Binding this site on FlgA, the flagellar basal body P-ring formation chaperone of Brevundimonas sp., posed a problem of mixed chemistry. Valine, leucine, alanine and methionine side chains on strands and a neighboring helix offered nonpolar surface, but beside them lay glutamates, a glutamine and an arginine, all costly to bury without polar partners.

The target sequence, possibly a single domain, was: GMSARRALRAGQAISLRDLTTPVVIARNDMVEVLYQDNGIELTITGRAQRQAAVGEVVQVMNLQSNRTIEAVAVAPGRALAGPAALAMRTP

The starting nanobody (VHH) was: QVQLVESGGALVQPGGSLRLSCAASGFTDPIYLIRWYRQAPGKEREWVAGMFVYTGKTSYEDSVKGRFTISRDDARNTVYLQMNSLKPEDTAVYYCNVISRRSYWGQGTQVTVSS

All structures and binding outcomes here were predicted by computer, and none was measured. Residues are numbered sequentially along each chain, with no antibody numbering scheme. Each mutant was built on and compared with the baseline, the best design up to that point.

Y32L + Y54N replaced two tyrosines. Y32 in CDR1 had rested against target V74, A75 and R78, hydrogen bonding to the arginine, while Y54 in CDR2 had touched target V24 and P76. The pair was predicted to stabilize the complex and became the baseline. L32 kept contact with target A75 and R78, and N54 hydrogen bonded to the backbone of target V74. In CDR3, S100 gained a backbone hydrogen bond to target R78 and R101 a salt bridge to target E32, although S103 lost its backbone bond to target E41. Smaller side chains may have let the loops settle differently.

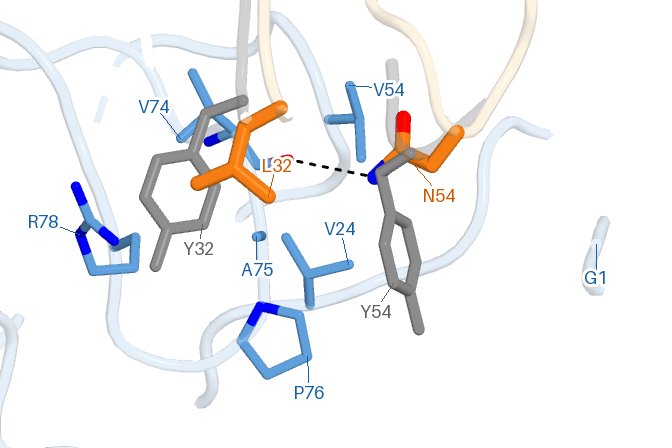
Y32L + Y54N near target V74, A75, P76 and R78, with old side chains gray, new ones orange and target residues blue. In every panel, a dashed line is a polar contact in that particular model; a bond that most other predictions lack is treated as absent in the text.

L32Y restored tyrosine where leucine had touched target A75 and R78. This mutant scored below the baseline. The ring contacted only target A75, and binder R101 lost its salt bridge to target E32, along with its proximity to the like-charged target R78. Leucine was thus preferable in this background, perhaps because it left CDR3 more room.

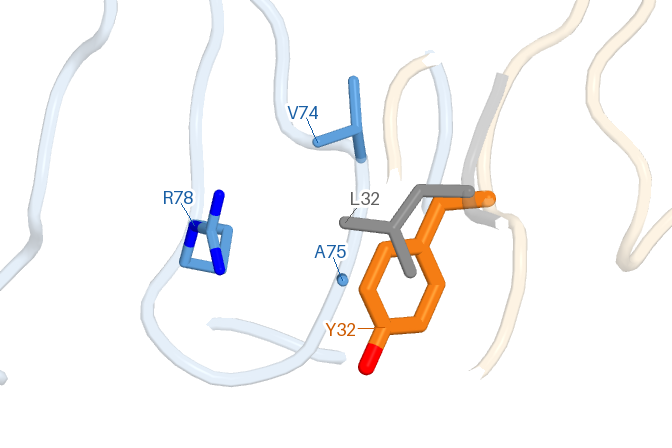
L32Y beside target V74, A75 and R78.

N54I removed the CDR2 amide at the position that had bonded to the backbone of target V74. Predicted affinity was higher, and the mutation was carried forward. I54 lay against target V54 and A75, while binder L32 gained contact with target V74. Covering this nonpolar patch apparently repaid the lost hydrogen bond.

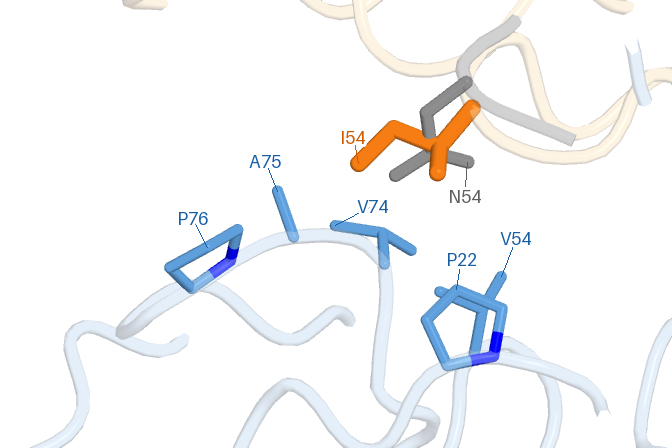
N54I with target V54, V74 and A75.

R35K + I54E altered CDR1 residue R35, which had hydrogen bonded to target Q36 and touched target M88, and put a charge where I54 had met target V54 and A75. The calculation showed little difference, so the baseline stood. K35 preserved the arginine's contacts, whereas E54 only grazed target V54. Binder N97 gained a hydrogen bond to target Q36, but binder Y37, F52 and T55 lost some packing. Gains and losses may have canceled.

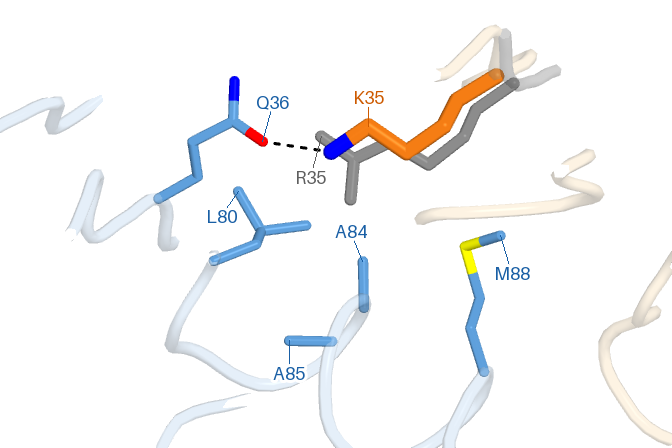
R35K near target Q36, L80 and M88.

L33F + S100N enlarged the CDR1 leucine lying against target L80 and M88 and changed the CDR3 serine that made a backbone hydrogen bond to target R78. The combination was strongly disfavored by the calculation. No reliable binding arrangement emerged, so there were no new contacts to interpret. Crowding by the phenyl ring was a plausible but untested explanation.

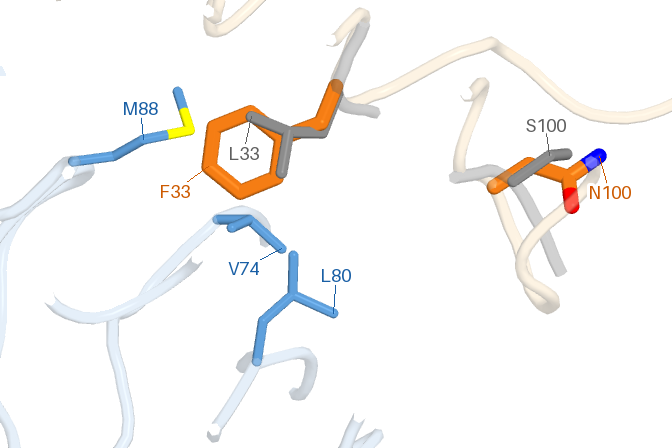
L33F + S100N overlaid on the baseline pose, with target V74, L80 and M88.

F52W expanded the CDR2 ring that spanned target V54, G55, V72, V74 and M88. It was predicted to destabilize the complex greatly. Tryptophan retained those partners and added a hydrogen bond to the backbone of target M88, yet binder I54 lost target V54 and A75, and binder L32 lost target R78. The larger ring probably fitted at its neighbors' expense.

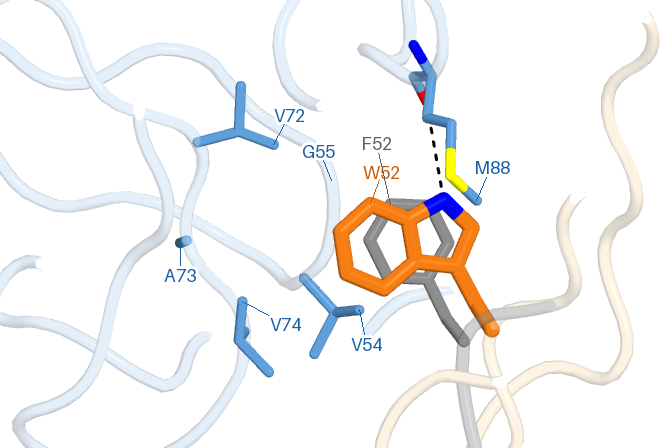
F52W among target V54, G55, V72, V74 and M88.

In L32Q + S100Y, glutamine replaced the leucine touching target V74, A75 and R78, and tyrosine replaced the serine bonded to that same arginine. The result was computed to be unfavorable. Q32 no longer reached target V74, Y100 found no lasting partner, and binder R101 lost its backbone hydrogen bond to target R78. Either reduced nonpolar contact or a disturbed CDR3 could have been responsible.

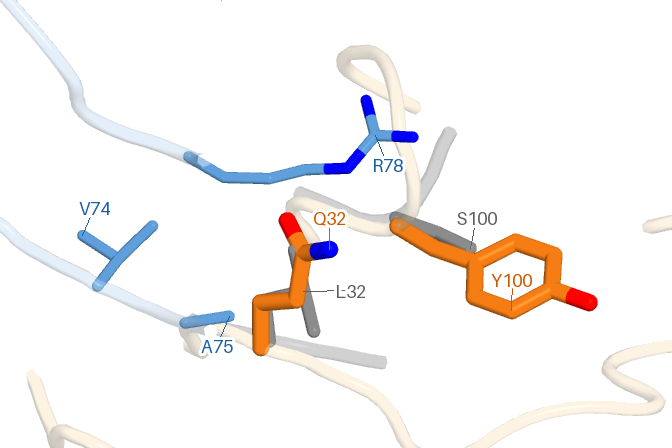
L32Q + S100Y with target V74, A75 and R78.

L33P put proline into CDR1 where leucine had contacted target L80 and M88. Predicted affinity was much lower. P33 touched target V74 and L80 but missed target M88. Proline has a shorter reach and restricts the backbone, and either property may have mattered.

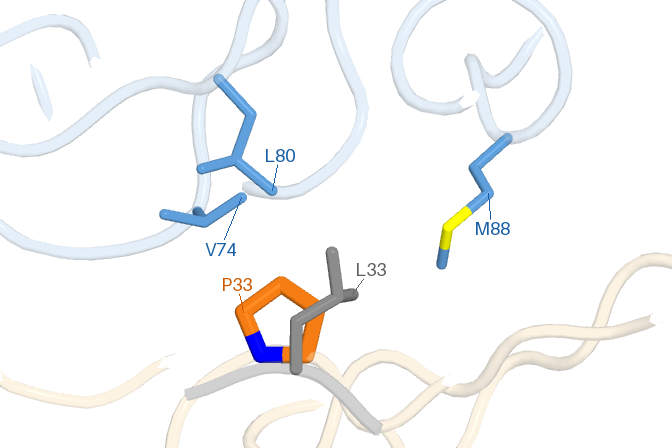
L33P facing target V74, L80 and M88.

K57I + S103D changed two hydrogen-bonding residues, K57 in CDR2, paired with target T21, and S103 in CDR3, paired with target Q36 and E41. The mutant scored far below the baseline. I57 scarcely reached target T21. D103 still bonded to both partners but brought negative charge close to target E41, which lost its hydrogen bond from binder W105. Repulsion likely contributed, though its cost could not be separated from that of losing the lysine.

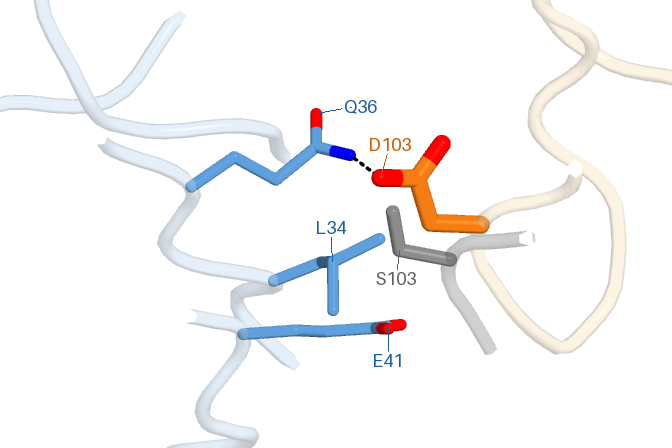
S103D next to target L34, Q36 and E41.

I54Y + S103Q placed larger residues at the isoleucine contacting target V54 and A75 and at the serine bonded to target Q36 and E41. The calculation heavily disfavored this pair. Y54 lay instead against target P22, V24 and P76. Q103 kept bonds to the serine's partners, but hydrogen bonds from binder R101 to target R78 and binder W105 to target E41 disappeared. Extra bulk at either position may have shifted the fit.

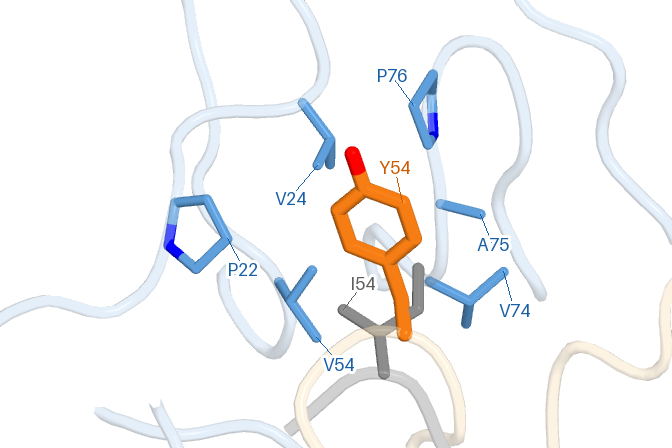
I54Y with target P22, V24, V54, A75 and P76.

I99L moved the branch point of a CDR3 side chain that had leaned on target L34 and L80. Predicted affinity was essentially unchanged, and isoleucine was retained. L99 made only glancing contact with target L34, V74 and R78, and binder L32 lost target V74. The contacts did not explain why this looser fit was tolerated.

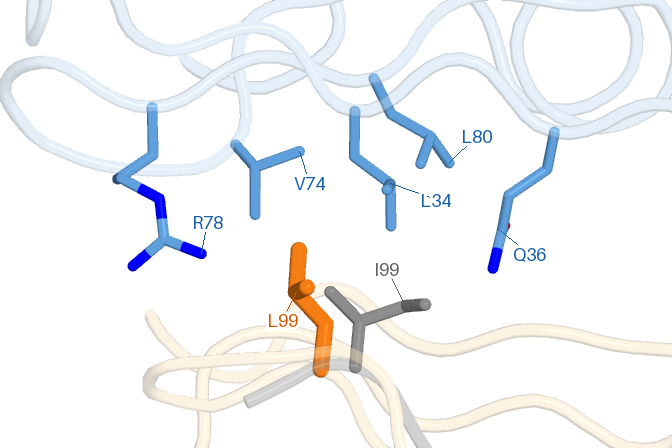
I99L near target L34, V74, R78 and L80.

L32D + S59N introduced an acid where leucine had met target V74, A75 and R78, and lengthened a CDR2 serine that just brushed target M88. This mutant scored about level with the baseline and was not adopted. D32 formed a salt bridge with target R78 while still touching target V74 and A75, and N59 settled against target M88. These gains were possibly offset by lost hydrogen bonds, from binder S100 and R101 to target R78 and from binder W105 to target E41.

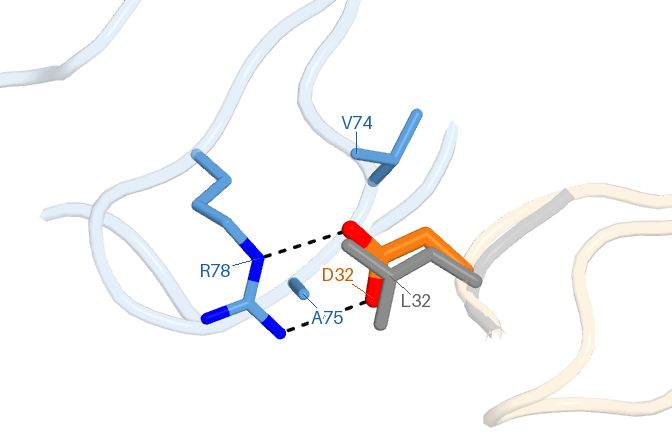
L32D alongside target V74, A75 and R78.

T55Q + R101N changed a CDR2 threonine touching target P22 and V54, together with the CDR3 arginine that had a salt bridge to target E32 and a backbone bond to target R78. The pair was computed to be highly unfavorable. Q55 kept only target V54, and N101 hardly touched target R78. Losing the arginine's interactions may have outweighed any relief of like-charge repulsion, but T55Q could also have contributed.

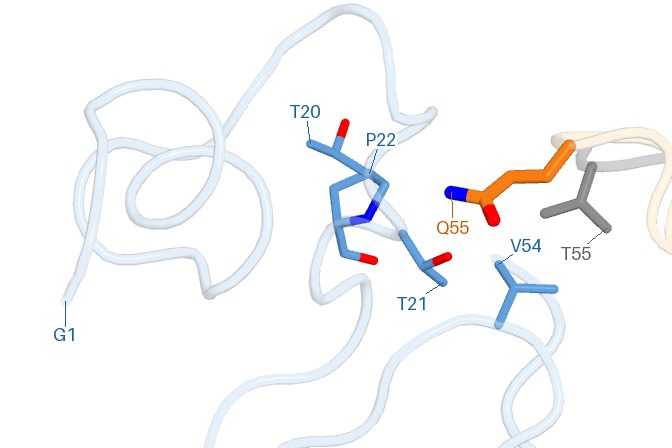
T55Q near target T21, P22 and V54.

I99T made the side chain against target L34 and L80 smaller and more polar. It was predicted to destabilize the complex. T99 merely skimmed target L34, Q36 and L80, and target E41 gained a backbone bond with binder S103 but lost its bond with binder W105. Since leucine had been tolerated, nonpolar bulk seemed to matter more here than exact shape.

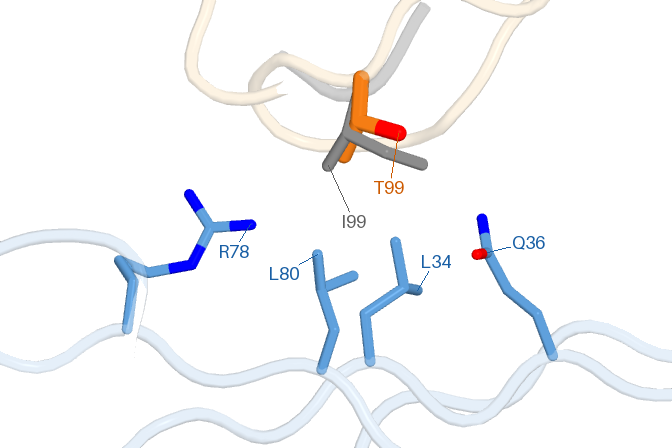
I99T with target L34, Q36 and L80.

S100N, on its own, replaced the serine whose backbone hydrogen bond engaged target R78. Predicted affinity was lower. N100 kept that bond, but neighboring binder R101 lost its own, suggesting a change in loop conformation. The penalty was smaller than for L33F + S100N, implying that phenylalanine had added harm there.

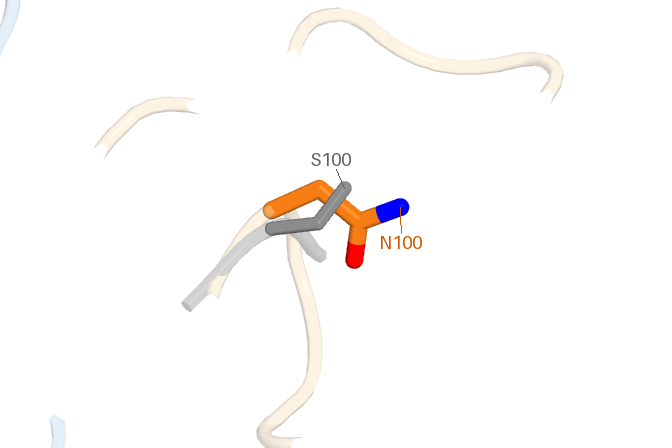
S100N, with no target residue near enough to be drawn.

G50S added a side chain to a CDR2 glycine that had lain at the edge of contact with target M88. The mutant fell far below the baseline in the calculation. S50 now pressed against the methionine, while binder R35 lost contact with it, binder L32 lost target V74, and binder W105 lost its bond to target E41. Glycine probably left space that the methionine needed.

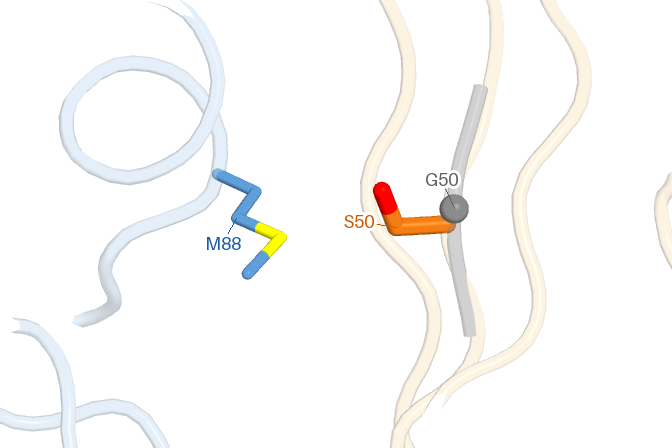
G50S beside target M88.

I54V trimmed one carbon from the CDR2 side chain resting on target V54 and A75. The change was computed to be unfavorable. The new valine still met target V54 but no longer reached target A75, and binder L32 lost contact with target V74. Isoleucine's extra length seemed to help it span the patch.

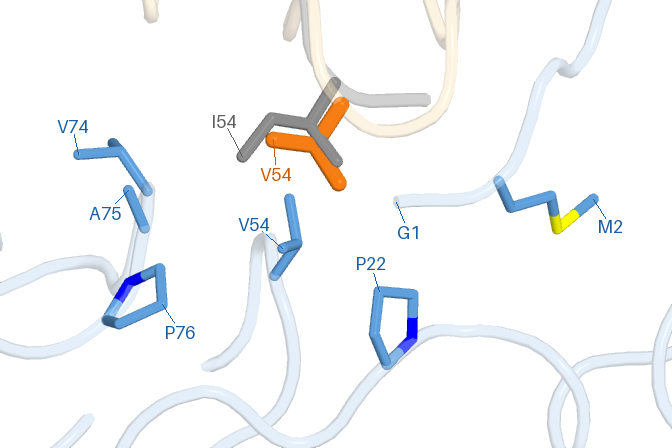
I54V with target V54, V74 and A75.

R35I exchanged the CDR1 arginine, hydrogen bonded to target Q36 and touching target M88, for a shorter nonpolar residue. The calculation favored it, and it entered the baseline. I35 itself only lightly touched target Q36 and L80. However, binder N97 gained a hydrogen bond to target Q36 as binder S103 lost one, framework R45 gained a backbone bond to target N38, and binder L33 took over contact with target V74 from binder L32. The benefit seemed indirect, perhaps because removing a long, charged side chain let its neighbors approach.

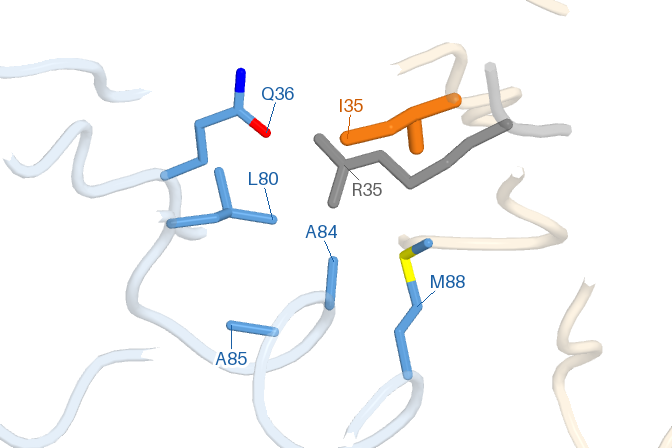
R35I near target Q36, L80 and M88.

L33N + G50D put an amide where leucine had touched target V74, L80 and M88, and an acid where glycine had just brushed target M88. This mutant scored far below the baseline. Its bound arrangement was too uncertain to read contacts from, but polar groups and added bulk beside the methionine were plausible causes.

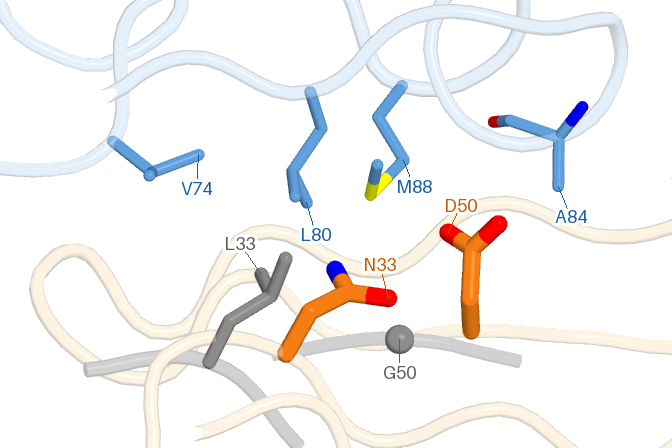
L33N + G50D with target V74, L80, A84 and M88.

The best design carried Y32L + R35I + Y54I relative to the start, scored far above it, and had a confidently predicted interface. Its sequence was: QVQLVESGGALVQPGGSLRLSCAASGFTDPILLIIWYRQAPGKEREWVAGMFVITGKTSYEDSVKGRFTISRDDARNTVYLQMNSLKPEDTAVYYCNVISRRSYWGQGTQVTVSS

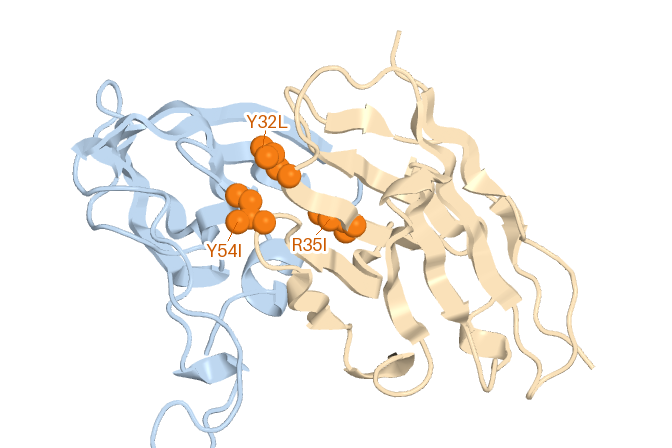
The whole final complex, with the target pale blue, the binder pale orange and the side chains from Y32L + R35I + Y54I as orange spheres.

For this target, the predictions favored a closely fitted nonpolar center. Binder L33 and F52 covered target V74, M88 and their neighbors, framework W47 lay against the target helix, and binder G50 apparently left room for the methionine. Medium-sized aliphatic side chains suited binder positions 32, 35, 54 and 99, although acids at 32 and 54 were tolerated within double mutants. Around this center, the favored design supplied polar partners: binder Y37 and N97 for target Q36, binder S103 and W105 for target E41, and backbone bonds from binder S100 and R101 for target R78.

The predictions argued against enlarging binder G50 or F52, replacing binder L33 or S100, and shrinking binder I54 or I99. Changes at binder positions 55, 57, 101 and 103 were disfavored too, but were tried only in pairs. A new hydrogen bond or salt bridge did not ensure higher predicted affinity when contacts elsewhere were lost.